The target is a Prophage protein from Enterobacteriaceae, and its sequence is: MSQEITLQQAAERAHQIEVICALAEDYPGMMTDSESGAIIGLLKRLSGEVCVFLSDEQERRTLISNEKKCGGVHHVQ
The binder is an antibody Fv, with H: marking the heavy chain, L: the light chain, and numbers running sequentially along each; it starts as: VH: QVQLLQSGAELVRPGASVTLSCKASGYDFEKHLIHWVKQTPVRGLDWIGAFLPLIGFTASNQKVKGRAILTADKSSSTAYMELRSLTSEDSAVYYCTRSEDGRSMGVWGTGTTVTVSS VL: DVLMTQTPLSLPVSLGGQASISCRSSQSLLYKNGKNYLEWYLQKPGQSPKLLIYKASNRLSGVPDRFSGSGSGTDFTLKISRVETEDLGVYYCFQPNNKPLTFGGGTKLEIK
The structures and the effects described here are all computed, judged at the predicted binding interface, and none has been measured.

How does H:D28T + H:H35Y + L:Y31I alter the way the binder recognises the target? Predicted recognition worsens greatly, so the template stays as it is. In the template, L:Y31, in CDR-L1, packs on target P28, while H:D28 and H:H35, both in CDR-H1, make no steady contact. The variant's model never settles into a trustworthy pose, so its new contacts can't be read. Isoleucine does lack the aromatic ring that tyrosine lays against the proline, which may contribute, but three replacements arrive together and none can be blamed alone.

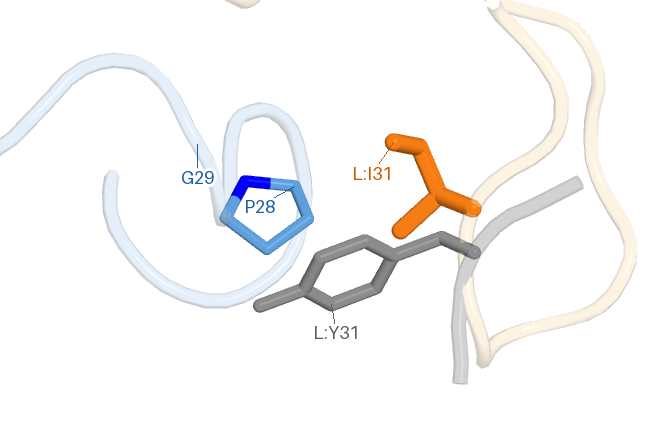
Close-up of L:Y31I near target residues P28 and G29, with the old side chain in gray, the new one in orange and the target's residues in blue. Here and below, any dashes link polar atoms that lie close in one sampled model; some don't hold up in repeat predictions, and the text doesn't count them.

Does L:P96L + L:N97L impair binding of this binder to the target? No, binding is predicted to improve, and both leucines join the template. These are CDR-L3 positions. L:L96 still packs on target Y27, as the proline did. L:N97 gives up its packing on Y27 and P28 and its side-chain hydrogen bond to the backbone of G29, but L:L97 bonds to G29 backbone to backbone. Elsewhere, H:H35 now packs on Y27 and hydrogen-bonds to it, and H:L33 shifts from M30 to Y27. H:R103 loses its backbone hydrogen bond to Y27. Fuller contact around the aromatic Y27 may explain the gain.

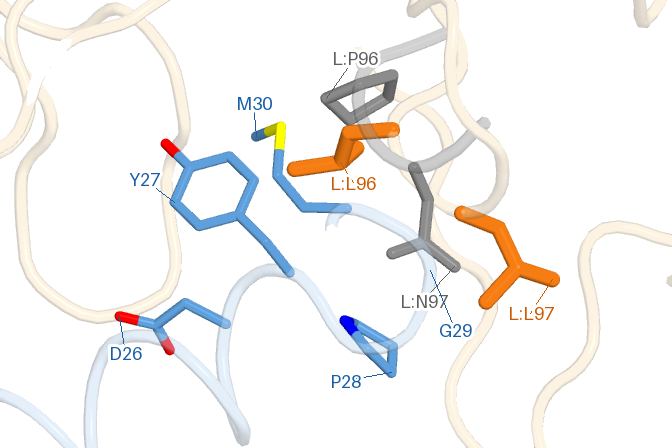
Close-up of L:P96L and L:N97L with target residues D26, Y27, P28, G29 and M30.

How would you characterise the impact of H:L54Y + L:K35N on the bound state? It is predicted to be destabilised, and the template is kept. H:L54, in CDR-H2, packs on target Q16 and V19; tyrosine keeps both and adds H15. L:K35, in CDR-L1, only grazes E25, and asparagine loses even that. More contact at position 54 evidently doesn't guarantee a better result. One possible reason is that asparagine gives up a positive charge near an acidic residue, though the pair can't be separated.

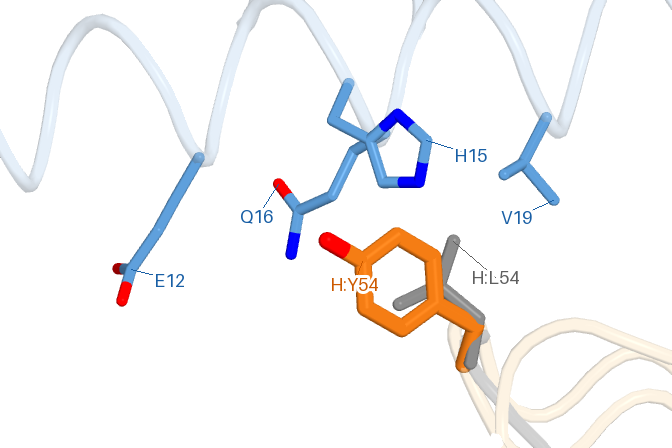
Close-up of H:L54Y with target residues E12, H15, Q16 and V19.

Does the H:L54M + H:G102Y variant still hold onto the target as well as before? Yes, about equally well by prediction, so the template doesn't change. Methionine in CDR-H2 packs on the same Q16 and V19 as leucine, which is unsurprising for two flexible, greasy side chains of similar size. In CDR-H3, H:G102 makes a backbone hydrogen bond to target D26, and tyrosine there leaves only a faint contact with it. The pair is tolerated together; how each would fare alone remains open.

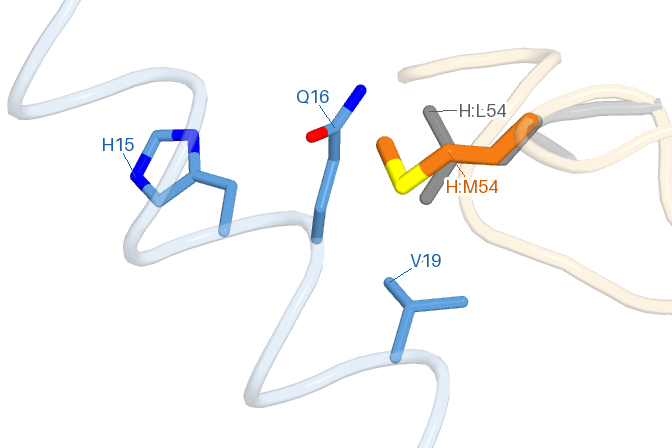
Close-up of H:L54M with target residues H15, Q16 and V19.

How does H:F57L + L:Y31F alter the way the binder recognises the target? Recognition is predicted to worsen, and the template holds its place. H:F57, in CDR-H2, packs on target L23, M30 and M31; leucine keeps M31, picks up I39 and loses the other two. In CDR-L1, L:F31 still packs on P28, just as the tyrosine does. The smaller leucine probably fills this greasy pocket less well than phenylalanine, although the light-chain replacement could also play a part.

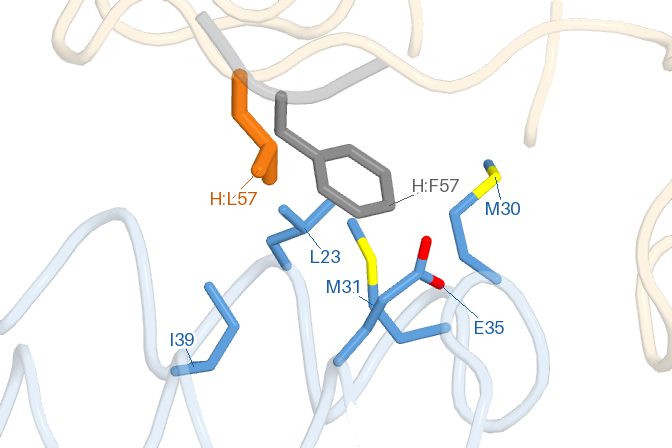
Close-up of H:F57L with target residues L23, M30, M31, E35 and I39.

Does H:L54K + L:L96V impair binding of this binder to the target? Yes, predicted binding is badly impaired, and the template is retained. H:L54 packs on Q16 and V19 and L:L96 on Y27, but the variant gives no reliable pose in which to look for replacements. Lysine puts a charge where leucine rests against V19, a poor match for a greasy neighbour. Valine is a milder change, merely shorter than leucine, yet its share of the loss is unknown.

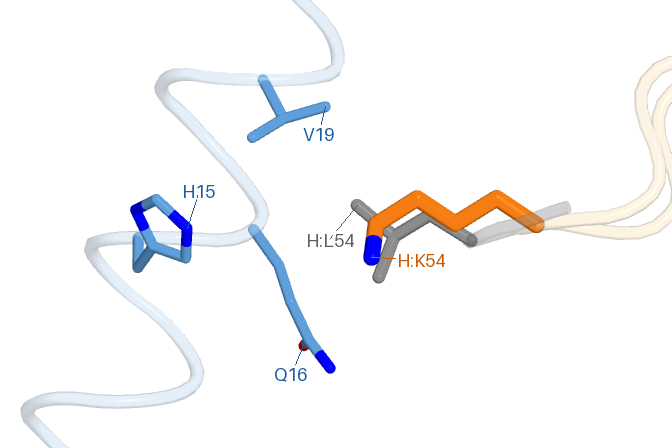
Close-up of H:L54K with target residues H15, Q16 and V19.

How would you characterise the impact of H:L33Y + H:L54I + H:S104T on the bound state? It is predicted to be strongly destabilised, so nothing is carried forward. In the template, H:L33 (CDR-H1) packs on L23 and Y27, H:L54 (CDR-H2) on Q16 and V19, and H:S104 (CDR-H3) packs on Y27 with a backbone hydrogen bond to it. The variant's placement on the target is too uncertain to show what becomes of these. Tyrosine is bulkier than leucine and may crowd L23 and Y27, but the three replacements can't be told apart.

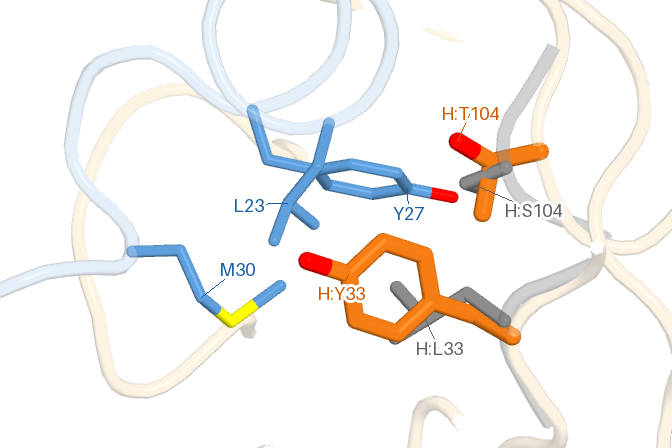
Close-up of H:L33Y and H:S104T by target residues L23, Y27 and M30, with the variant laid onto the earlier design's pose.

Does the H:L54Y + H:S99T + H:D101G variant still hold onto the target as well as before? No, it is predicted to hold on less well, and the template remains. Tyrosine 54 keeps Q16 and V19. In CDR-H3, threonine 99 now packs on Y27, which serine only brushes, and H:S104 gains a hydrogen bond to Y27. H:D101 sits near target D26, like charge beside like, and glycine removes that clash. On paper these contacts look no poorer, so they don't explain the decline.

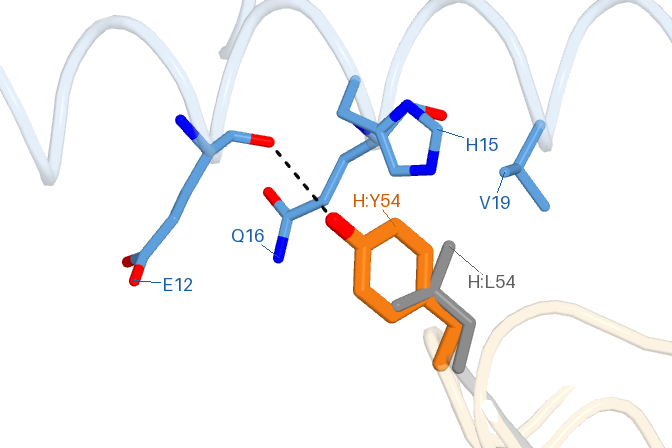
Close-up of H:L54Y with target residues E12, H15, Q16 and V19.

How does H:H35Y + L:K35R + L:L97F alter the way the binder recognises the target? Predicted recognition worsens greatly, and the template stands. H:H35, in CDR-H1, packs on Y27 and hydrogen-bonds to it; L:L97, in CDR-L3, shares a backbone-to-backbone hydrogen bond with G29; L:K35, in CDR-L1, hardly reaches E25. The model can't place the variant with any confidence. Since arginine keeps lysine's charge, the larger rings at the other two positions are likelier suspects, but that is only an inference.

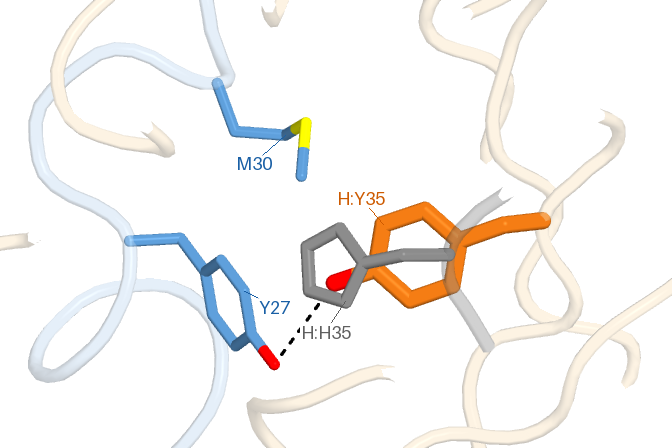
Close-up of H:H35Y with target residues Y27 and M30.

Does H:I55S + L:Y37L impair binding of this binder to the target? Yes, the predicted impairment is large, and both replacements are dropped. H:I55, in CDR-H2, packs on target I20. L:Y37, in CDR-L1, packs on P28, and its side chain hydrogen-bonds to the backbone of E25. No dependable bound pose emerges for the variant. Serine is small and polar where I20 offers a greasy surface, and leucine can't make tyrosine's hydrogen bond, so either change could cost binding.

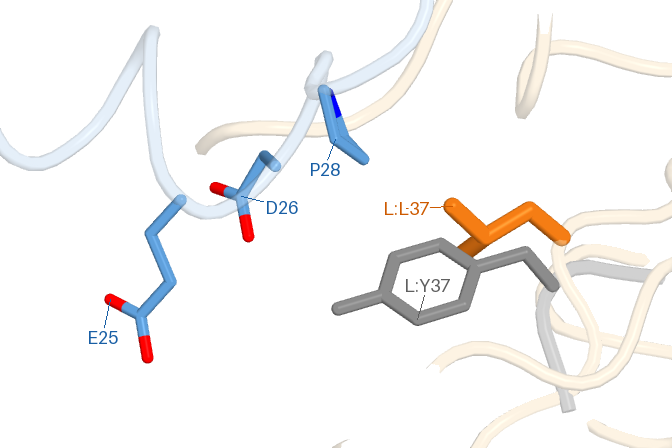
Close-up of L:Y37L with target residues E25, D26 and P28.

How would you characterise the impact of H:K31Y on the bound state? It is predicted to be stabilised, and tyrosine 31 enters the template. This CDR-H1 position packs on H15 and V19 before and after. Around it, L:Y37 gains packing on D26 and L:L97 on P28, while H:G102 and H:S104 lose their backbone hydrogen bonds to D26 and Y27. With a single replacement, the credit is clear: an aromatic ring probably suits H15 and V19 better than lysine's charged chain.

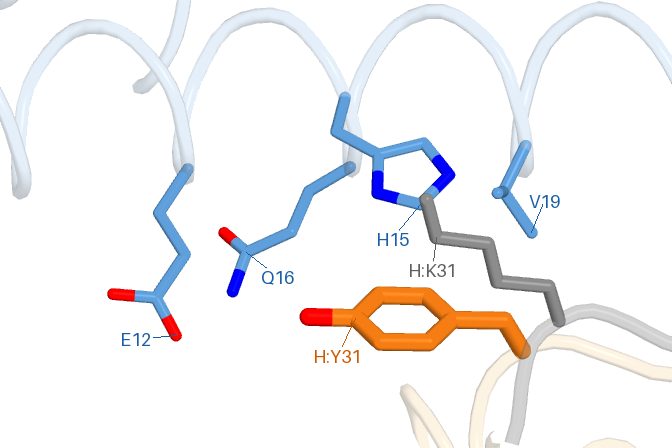
Close-up of H:K31Y with target residues E12, H15, Q16 and V19.

Does the H:Y31I + H:L33Y + H:S104W variant still hold onto the target as well as before? No, it is predicted to hold on less well, and the template is unchanged. Isoleucine 31 keeps V19 but loses H15. Tyrosine 33 keeps L23 and Y27 and adds M30, while tryptophan 104 loses serine's slight touch on Y27. H:L52 gains L23, H:F57 gains E35 and L:K99 gains a salt bridge with E35, but H:H35 lets go of Y27 and H:W47 of M30. Losing the histidine's hydrogen bond and packing at Y27 may outweigh the gains.

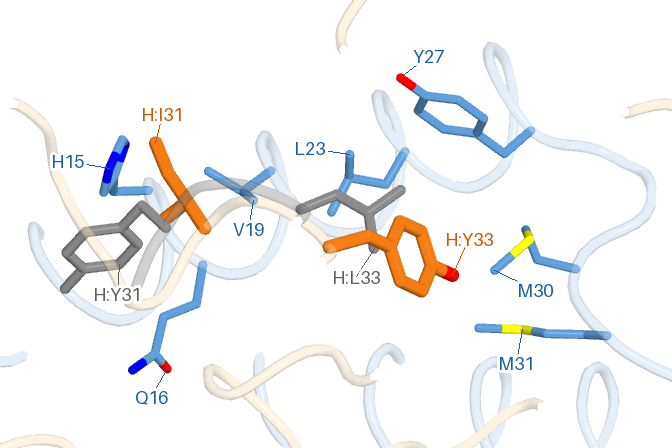
Close-up of H:Y31I and H:L33Y with target residues H15, Q16, V19, L23, Y27, M30 and M31.

How does H:R103N + H:S104Y alter the way the binder recognises the target? Recognition is predicted to worsen, leaving the template in place. Both positions lie in CDR-H3 and only skim Y27 in the template. Asparagine 103 packs on D26 instead, and tyrosine 104 has no steady contact. These shifts are too small to account for the result.

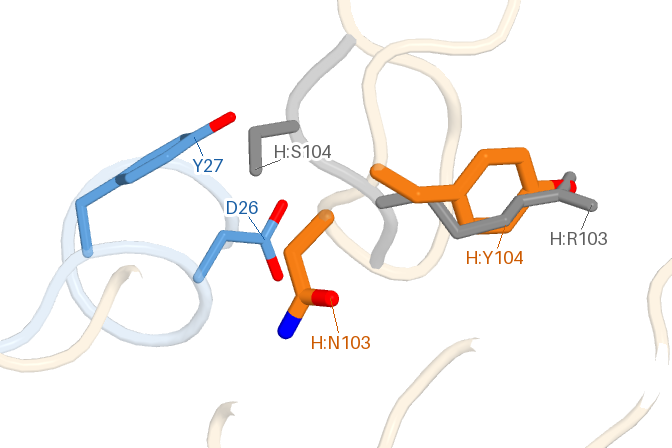
Close-up of H:R103N and H:S104Y with target residues D26 and Y27.

Does H:E30R + H:D101R + L:L96H impair binding of this binder to the target? No, binding is predicted to improve, and all three replacements enter the template. H:E30 (CDR-H1) and H:D101 (CDR-H3) have no steady contact, whereas arginine 30 forms a salt bridge with E12, and arginine 101 forms one with E18 and packs on A22. In CDR-L3, histidine 96 still packs on Y27 and adds a side-chain hydrogen bond to the backbone of D26. H:S99 now packs on and hydrogen-bonds to Y27, and H:G102 regains its backbone bond to D26. Swapping negative for positive charge beside an acidic surface is a likely reason, though the three share the credit.

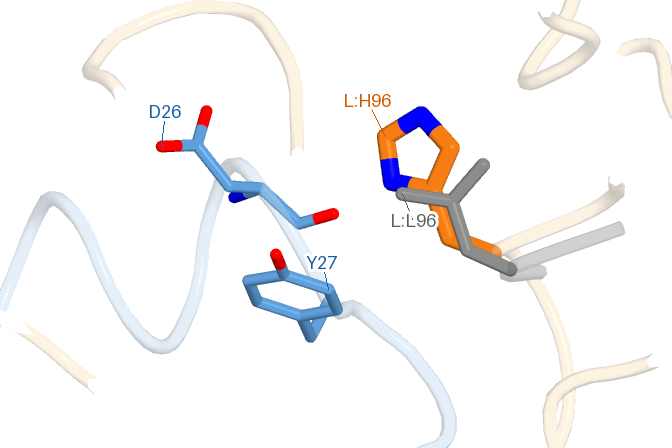
Close-up of L:L96H with target residues D26 and Y27.

How would you characterise the impact of H:R101K on the bound state? It is predicted to be essentially unaltered, so the template keeps its arginine. Lysine maintains the salt bridge with E18 but loses the packing on A22. The positive charge, which both share, seems to matter more here than that extra contact.

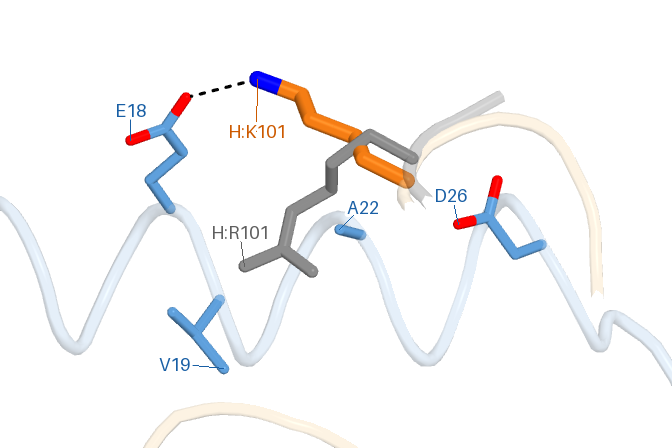
Close-up of H:R101K with target residues E18, V19, A22 and D26.

The overall best design is therefore the template carrying H:E30R, H:K31Y, H:D101R, L:P96H and L:N97L relative to the start, with a predicted advantage over it that is large: VH: QVQLLQSGAELVRPGASVTLSCKASGYDFRYHLIHWVKQTPVRGLDWIGAFLPLIGFTASNQKVKGRAILTADKSSSTAYMELRSLTSEDSAVYYCTRSERGRSMGVWGTGTTVTVSS VL: DVLMTQTPLSLPVSLGGQASISCRSSQSLLYKNGKNYLEWYLQKPGQSPKLLIYKASNRLSGVPDRFSGSGSGTDFTLKISRVETEDLGVYYCFQHLNKPLTFGGGTKLEIK

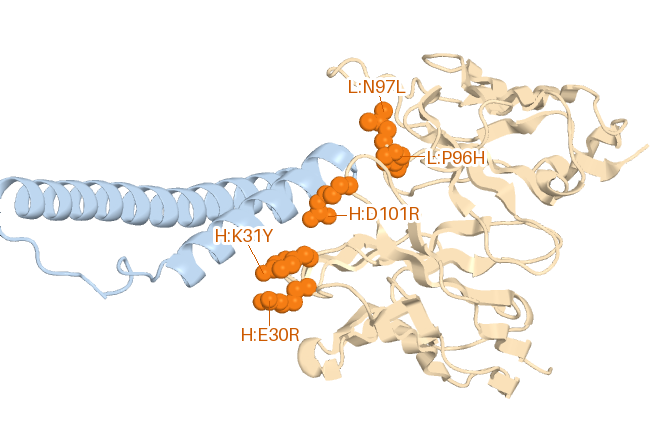
The whole final complex, with the target in pale blue, the binder in pale orange and the side chains that differ from the start as orange spheres.

What does this target want from a binder? The predictions favor greasy side chains from CDR-H2 against its helices: leucine or methionine at H:54, isoleucine at H:55 and phenylalanine at H:57. Lysine at H:54 and serine at H:55 appear only in variants that fare much worse, always with company. At H:31 an aromatic tyrosine is favored over lysine, on the evidence of a lone replacement. Around Y27, the predictions favor keeping leucine at H:33, histidine at H:35 and serine at H:104, since every variant that changes them does worse, though never through one of them alone. On the light chain, tyrosines at L:31 and L:37 serve P28, while histidine at L:96 and leucine at L:97 belong to favored combinations. Finally, E12 and E18 invite positive charge at H:30 and H:101, where arginine and lysine do about equally well at H:101; acidic side chains there are best avoided.